# Side-chain swaps in a minibinder against an IS5 family transposase

The target was an IS5 family transposase from Gammaproteobacteria.

Target sequence: MVSHGDSTQDPEADWNVKAGSDGKRKSTYGYKAHINVDKYGFIKSTDYTAGNVHDSNCFTELLSGNESAAYADSAYRSQSHDQWLAERSIDNRVIKRAYRNTPLDEKSKKFNQLHSRVRCTVERVFGVLKQHYGMAKARYLGLDRNRTRFEMMCVAHNIKRGLSIQQASCA

Starting binder sequence: ELSSLFSFFVKSGGRPVSSAELREEREETAAMVREAIAEMKELGIPPELIEAFRRMAEAHAQIDVNMKEAFRALTRLLKRFLKKLYEEIRRQ

Predicted structure:
């Protein structure tokens, strides 16, 4: 529902509450944007949801299911995601996490070091979306308009990335 | 072939966007679209793909928002066109 000047809130946005059993809740009103990026910096797929939507389906919806490998932060490590990848013969390169009573062994540390380099590339893409396109702030009322703006800017990003690569190869 | 997933939060101000803010956003978007189209032509991207992108930008400017399937199709076409660049990178 669109506000008519009497409301101060976007009715299709919602709260994202950082769930910690340990104390401070952080809550932010808005949306979540999701990107799937290849190692060359191209955005392959996106998702865009209200802030309260759980990530449980975004992982598998962002993937096609025929990838050779999938990379993600340790927040995405779960038994169900591990099984989903294994069933599809996709190399699981999600960062491994340490638990309070089970520190990472040296094999797991080397695994994380090797695979965190891909994360640097996608962090640069996030920086571009945030800094040059202003995607960390919603500009419209409603999910559909904000999603469409986000997707258009993702396409603009991909075009500029392709030009950068082409110019480097023509040198 | 490889996929790296990230998500980030998009803040809403919790208030209606003013007409001045909407005008500023439309102007900024229009400028980005013009720049992107000029770069597509310079890159030699096929005219039908440029026209598809222009139609998407026009629909967004009219605040016509049912275009996510068309954006996915446009992204797929761009990736096919840039296939050579991907293959050259992979030879490293």
């Amino acid at each position: 529902m669109v506000s008519h000047g009497d409301s101060t809130q976007d009715p299709e946005a919602d709260w994202n509450v950082k769930a910690g059993s340990d104390g401070k809740r952080k809550s932010t009103y808005g949306y979540k944007a999701h990107i799937n990026v290849d190692k060359y910096g191209f955005i392959k797929s996106t998702d865009y949801t209200a802030g309260n939507v759980h990530d449980s389906n975004c992982f598998t919806e962002l993937l096609s299911g025929n990838e050779s490998a999938a990379y993600a932060d340790s927040a995405y490590r779960s038994q169900s995601h591990d099984q989903w990848l294994a069933e599809r013969s996709i190399d699981n390169r999600v960062i491994k996490r340490a638990y309070r009573n089970t520190p990472l062994d040296e094999k797991s540390k080397k695994f994380n070091q090797l695979h965190s380099r891909v994360r640097c590339t996608v962090e640069r893409v996030f920086g571009v979306l945030k800094q040059h396109y202003g995607m960390a702030k919603a500009r419209y009322l409603g999910l559909d308009r904000n999603r469409t703006r986000f997707e258009m800017m993702c396409v603009a990003h991909n075009i500029k990335r392709g030009l950068s690569i082409q110019q480097a190869s023509c040198a | 072939e490889l996929s790296s997933l990230f998500s980030f939060f998009v803040k809403s101000g919790g208030r209606p966007v003013s007409s001045a803010e909407l005008r500023e956003e439309r102007e900024e978007t229009a400028a980005m679209v013009r720049e992107a189209i000029a770069e597509m032509k310079e890159l030699g991207i096929p005219p039908e793909l440029i026209e598809a992108f222009r139609r998407m930008a026009e629909a967004h400017a009219q605040i016509d928002v049912n275009m996510k399937e068309a954006f996915r199709a446009l992204t797929r076409l761009l990736k096919r066109f840039l296939k050579k660049l991907y293959e050259e990178i992979r030879r490293q």

All structures and binding changes described here were predicted by computation, and none was observed experimentally.

## The binder's strand and outer helix positions

The first candidate had methionine in place of Glu1, aspartate in place of Ser4 and histidine in place of Glu25. Glu1 had made backbone hydrogen bonds to target Ser68, Ser4 had paired with target Val37 and touched Val122, and Glu25 had formed salt bridges with target Arg139 and Arg149. The candidate ranked lower than the starting design, which remained the baseline. No reliable bound structure emerged. A charge beside nonpolar Val122 may have been costly, but the swaps' effects could not be separated.

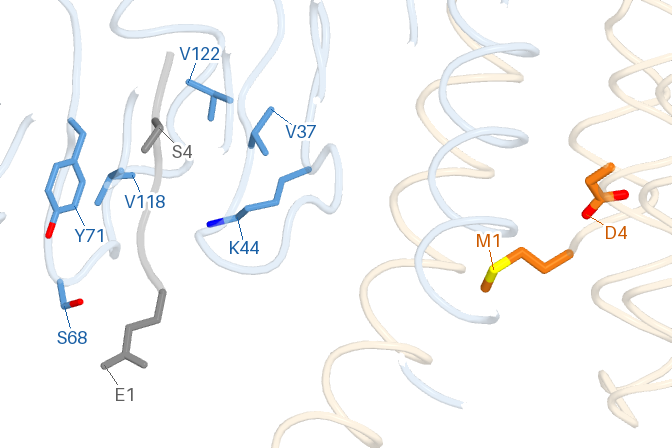
Overlay of aspartate in place of Ser4 and methionine in place of Glu1, with old side chains gray, new ones orange and target residues, including Val37, Ser68 and Val122, blue. Only one of the repeated predictions is pictured each time, with dashes for its possible hydrogen bonds; some don't hold up in repeat predictions, and the text doesn't count them.

The next candidate carried glutamate in place of Lys41, a first-helix residue with no lasting target contact. Its rank was essentially unchanged, as might be expected away from the interface. The complex could not be modelled with confidence, however, and the swap was not kept.

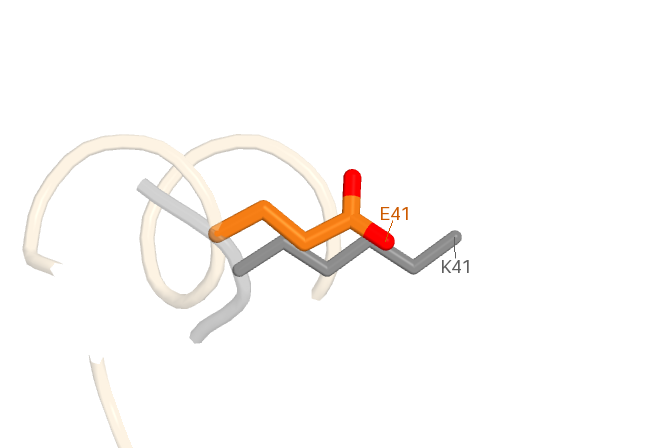
Glutamate in place of Lys41, with no target residue near enough to draw.

Leucine in place of Ser12 was combined with isoleucine in place of Met40 and phenylalanine in place of Ile89. Ser12, just past the strand, had paired its backbone with target Tyr29. In the helices, Met40 had touched target Ile159, and Ile89 had touched target Tyr40 and Ile165. Together the swaps were predicted to weaken binding. Any of the altered shapes might have fitted poorly, and there was no dependable structure to show which.

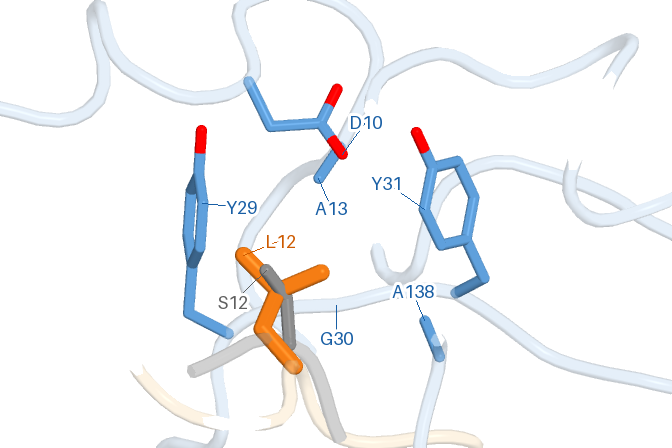
Leucine in place of Ser12, near target Tyr29, Tyr31 and Ala138.

Another candidate put lysine in place of Glu1, aspartate in place of Ser12 and methionine in place of Leu74. Glu1 and Ser12 had bonded to target Ser68 and Tyr29, respectively, while Leu74 had only grazed target Val155. This set ranked lower, and its placement on the target was uncertain. Ser12 had now changed in two unfavorable candidates, suggesting a sensitive position, although neither isolated it.

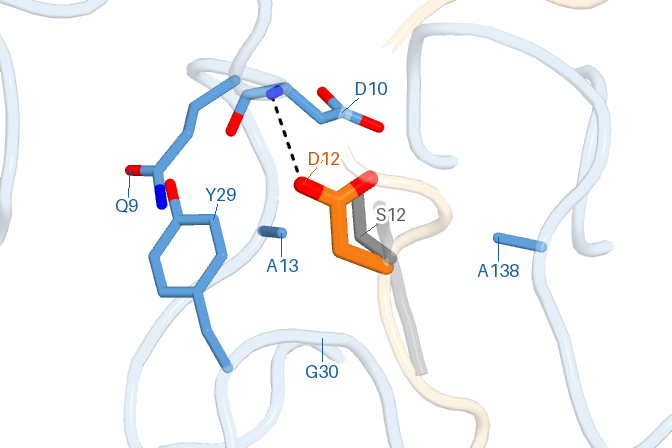
Aspartate in place of Ser12, near target Asp10, Tyr29 and Ala138.

In the third helix, tryptophan was tried in place of Tyr86, which had rested against target Tyr40. The swap was predicted to be damaging. New contacts could not be assigned, but the larger ring may have been hard to accommodate, or the tyrosine hydroxyl may have been useful near target Asp38.

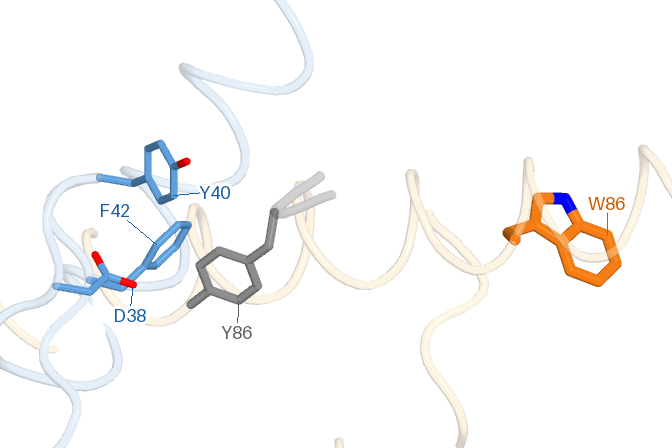
Overlay of tryptophan in place of Tyr86, with target Asp38, Tyr40 and Phe42.

Tryptophan was also tested in place of Ser3. This strand residue had hydrogen-bonded to target Asn36, Lys44 and Glu67 while its backbone paired with Ala69 and Tyr71. Predicted binding weakened, and no trustworthy complex was obtained. A small hydroxyl probably suited this polar niche, where a bulky ring could not reproduce its bonds.

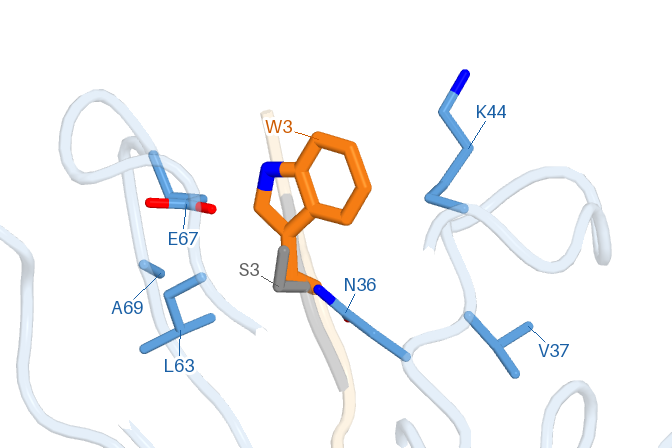
Tryptophan in place of Ser3, among target Asn36, Lys44 and Glu67.

Further along the strand, glutamate went in place of Leu5, which had nestled against target Asn36, Phe59, Leu62 and Leu63. The candidate ranked below the baseline. Its structure was uncertain, but the likely cause was the cost of stripping water from a carboxylate in a mostly hydrophobic pocket.

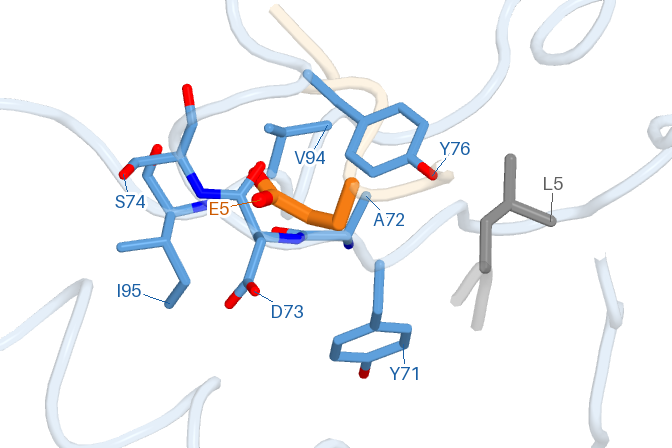
Overlay of glutamate in place of Leu5, with target Tyr71, Ala72 and Tyr76.

Phenylalanine in place of Leu2 altered a strand residue that had touched target Ala69 and Tyr71 and made a backbone hydrogen bond to Lys44. The swap was predicted to be tolerated, with no clear gain. The ring kept those contacts and also reached target Asp38, Lys39 and Val118. The site apparently had spare room that brought little benefit when filled, and the baseline stood.

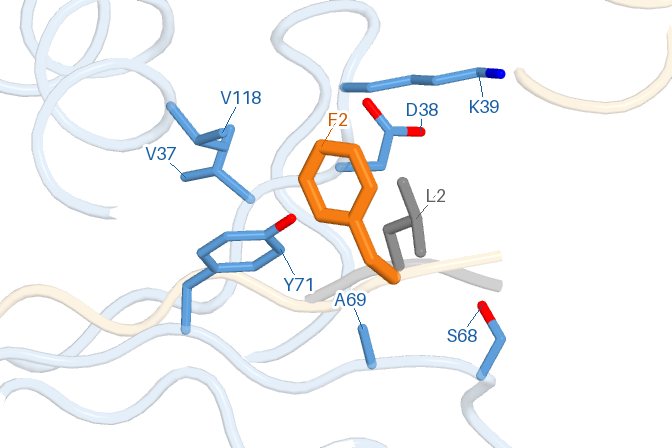
Phenylalanine in place of Leu2, near target Lys39, Ala69, Tyr71 and Val118.

## The helices and their connecting loops

One candidate combined lysine in place of Arg15, glutamate in place of Lys41 and tyrosine in place of Phe71. Loop residue Arg15 had brushed target Gln9 and Leu141, Lys41 had lacked a steady partner, and Phe71 in the third helix had lain against target Glu151 and Met152. The combination was predicted to strengthen binding greatly, and all three swaps entered the baseline.

Tyr71 now lay against target Asp144, Arg145 and Thr148, with a backbone hydrogen bond to Thr148, while Lys15 and Glu41 made little or no contact. Elsewhere, binder Lys68 gained a salt bridge to target Glu12, and binder Phe9 changed partners. Tyrosine, an aromatic residue with a polar tip, may have suited its more polar surroundings. The earlier neutral result for Glu41 pointed toward the other swaps, but neither was tested alone.

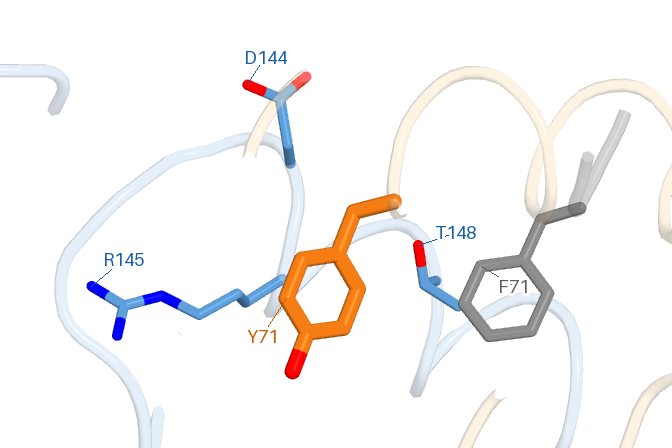
Overlay of tyrosine in place of Phe71, with target Asp144, Arg145 and Thr148.

On this baseline, tryptophan was put in place of Glu25, a first-helix residue that had touched target Arg139 and Tyr140 and formed a salt bridge with Arg149. The candidate ranked far lower. Tryptophan touched the same residues, but the salt bridge vanished, as did one between binder Glu35 and target Lys160. A bulky ring in this polar site may have disturbed the seating of the helix, an effect that could not be separated from the loss of charge.

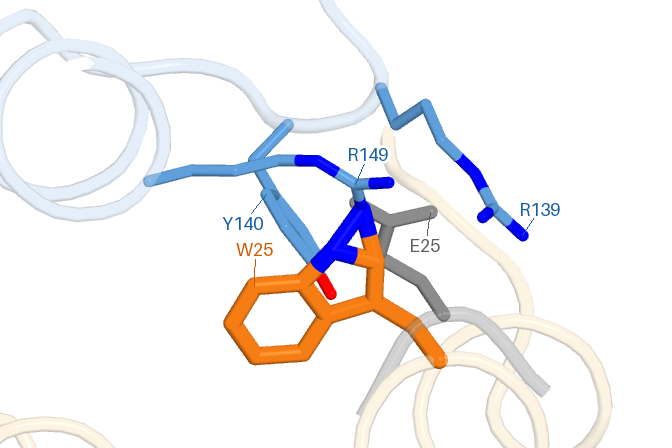
Tryptophan in place of Glu25, beside target Arg139, Tyr140 and Arg149.

Asparagine in place of Met67 changed a loop residue that preceded the third helix and had no consistent target contact. The swap was predicted to be advantageous and was carried forward. Asn67 also stayed clear of the target, so its own contacts did not explain the gain. Elsewhere, binder Lys15 acquired a backbone hydrogen bond with target Leu141, and binder Phe9 shifted to target Gly30 and Tyr31. Asparagine is common in turns and may have favored a more suitable loop shape.

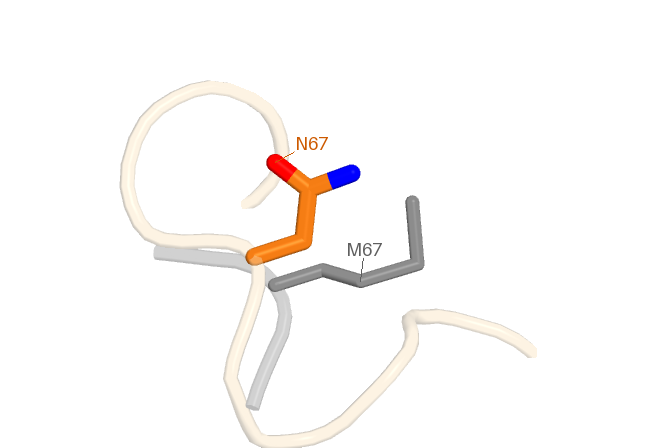
Asparagine in place of Met67, with no target residue within drawing range.

The following candidate had proline in place of Glu24, glutamine in place of Glu28 and serine in place of Ala57. Glu28 had formed a salt bridge with target Arg139, which Glu24 had only skimmed, and Ala57 had lightly touched target Met152. The ranking hardly moved, and the baseline was retained. Pro24 had no steady partner, Gln28 grazed target Arg149, and Ser57 stayed at the fringe of Met152. The Glu28 salt bridge thus seemed dispensable, as exposed ion pairs often are.

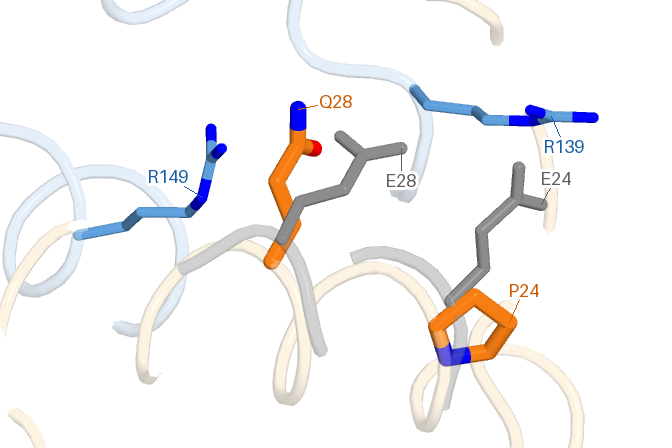
Glutamine in place of Glu28 and proline in place of Glu24, with target Arg139 and Arg149.

## Packing surfaces and the amino terminus

Methionine was introduced in place of Ser4, which in this baseline had only paired its backbone with target Val37. Predicted binding was about the same, and the swap was not adopted. Met4 preserved the pairing and added contacts that included target Tyr71, Val118, Thr121 and Val122. As at binder position 2, covering more surface did not by itself improve the design.

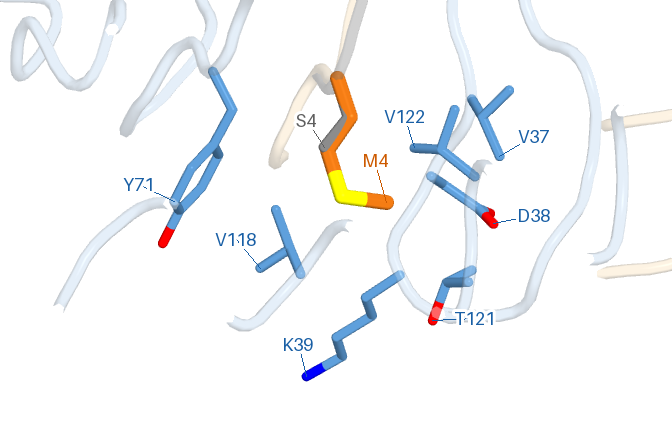
Methionine in place of Ser4, among target Val37, Tyr71, Val118 and Val122.

In the second helix, valine went in place of Phe53, which had leaned on target Val155. This candidate ranked level with the baseline and did not replace it. The shorter side chain lost steady contact with the target, suggesting that the ring had contributed little, perhaps because binder Phe81 and Leu82 also covered Val155 in the baseline.

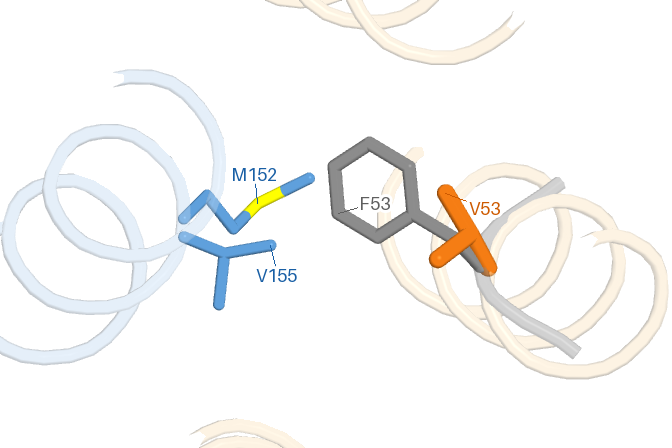
Valine in place of Phe53, with target Met152 and Val155.

Tyrosine in place of Phe8 came with asparagine in place of Glu25 and tyrosine in place of Glu39. Phe8 had sat among target Ala33, Phe126, Lys130 and Met135, while Glu25 and Glu39 had formed salt bridges with target Arg149 and Lys160, respectively. The set was predicted to be tolerated but offered no advantage, so it was not kept.

Tyr8 occupied much the same pocket, Asn25 hydrogen-bonded to the backbone of target Arg139, and Tyr39 lay along target Ile159, Lys160 and Leu163. Both salt bridges were gone. The earlier penalty for tryptophan at position 25 may therefore have reflected bulk more than charge, although the accompanying swaps could have compensated here.

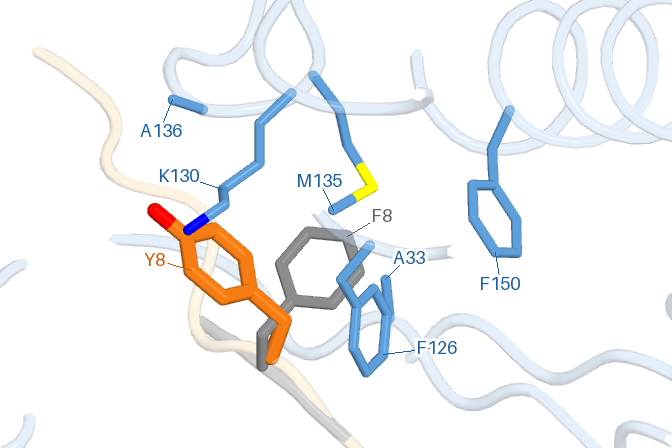
Tyrosine in place of Phe8, among target Ala33, Phe126, Lys130 and Met135.

A further candidate carried leucine in place of Phe6, serine in place of Phe81 and lysine in place of Arg90. Phe6 had contacted target Val122, Glu123 and Phe126, Phe81 had touched target Val155, and Arg90 had formed a salt bridge with target Asp38 beside Tyr40 and Phe42. There was no appreciable change in rank, and the baseline stayed. Leu6 kept the same partners and Lys90 kept the salt bridge, whereas Ser81 lost contact. The conservative swaps probably preserved the relevant chemistry, and the Phe81 ring appeared nonessential in this combination.

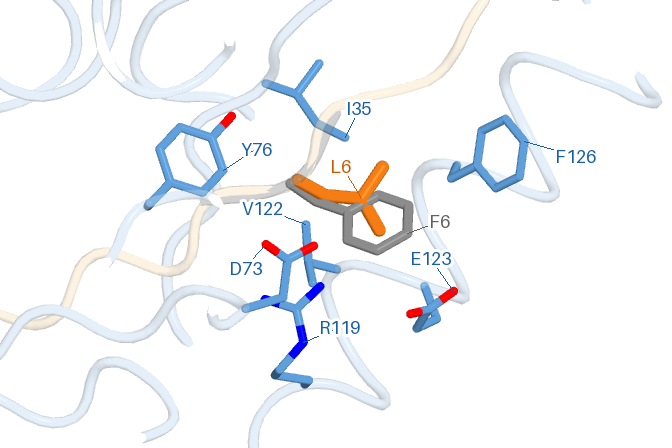
Leucine in place of Phe6, near target Ile35, Val122, Glu123 and Phe126.

Arginine in place of Glu1 reversed the charge of a residue that had hydrogen-bonded through the backbone with target Ser68. The swap left predicted binding essentially unchanged and was not retained. Arg1 made the same bonds, presumably because they did not depend on its side chain.

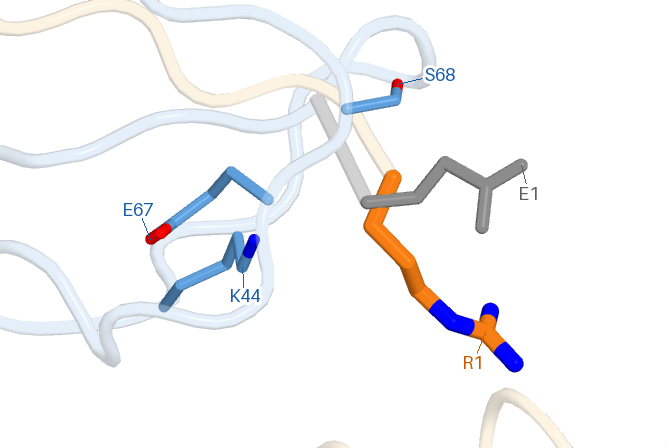
Arginine in place of Glu1, near target Lys44, Glu67 and Ser68.

## The interface as a whole

The best design had lysine in place of Arg15, glutamate in place of Lys41, asparagine in place of Met67 and tyrosine in place of Phe71. It ranked far higher than the starting design, and its interface was predicted with confidence.

Final binder sequence: ELSSLFSFFVKSGGKPVSSAELREEREETAAMVREAIAEMEELGIPPELIEAFRRMAEAHAQIDVNNKEAYRALTRLLKRFLKKLYEEIRRQ

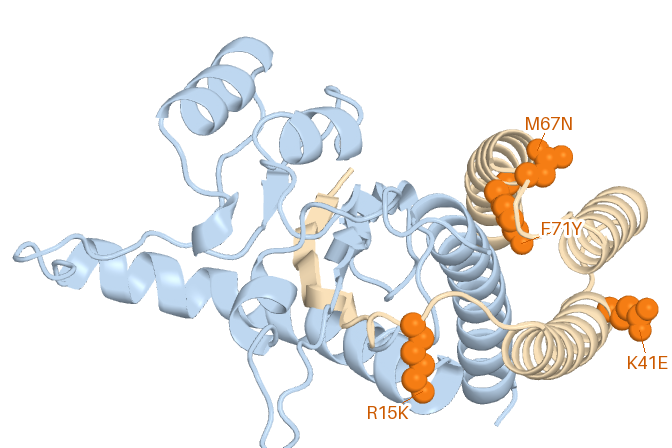
The whole final complex, with the target pale blue, the binder pale orange and side chains that differ from the start as orange spheres.

The predictions favored a binder whose strand paired with the target backbone along Tyr31 to Val37, flanked by Tyr71 at one end and Ala136 and Ala138 at the other. On that strand, they favored a small polar residue at position 3 and a hydrophobic one at 5. Phenylalanine or leucine served at 6, and phenylalanine or tyrosine at 8. Larger side chains were tolerated at positions 1, 2 and 4 without benefit.

Across the binder's helices, the predictions favored a modestly sized polar residue at 25, facing target Arg139 and Arg149, and tyrosine over tryptophan at 86. The largest gain came with the set that included Tyr71, which lay against target Asp144, Arg145 and Thr148, and asparagine at loop position 67 helped without steady contact of its own. The predictions argued against tryptophan at binder positions 3 and 25 and a carboxylate at 5, and less certainly against aspartate at 4 or replacing Ser12.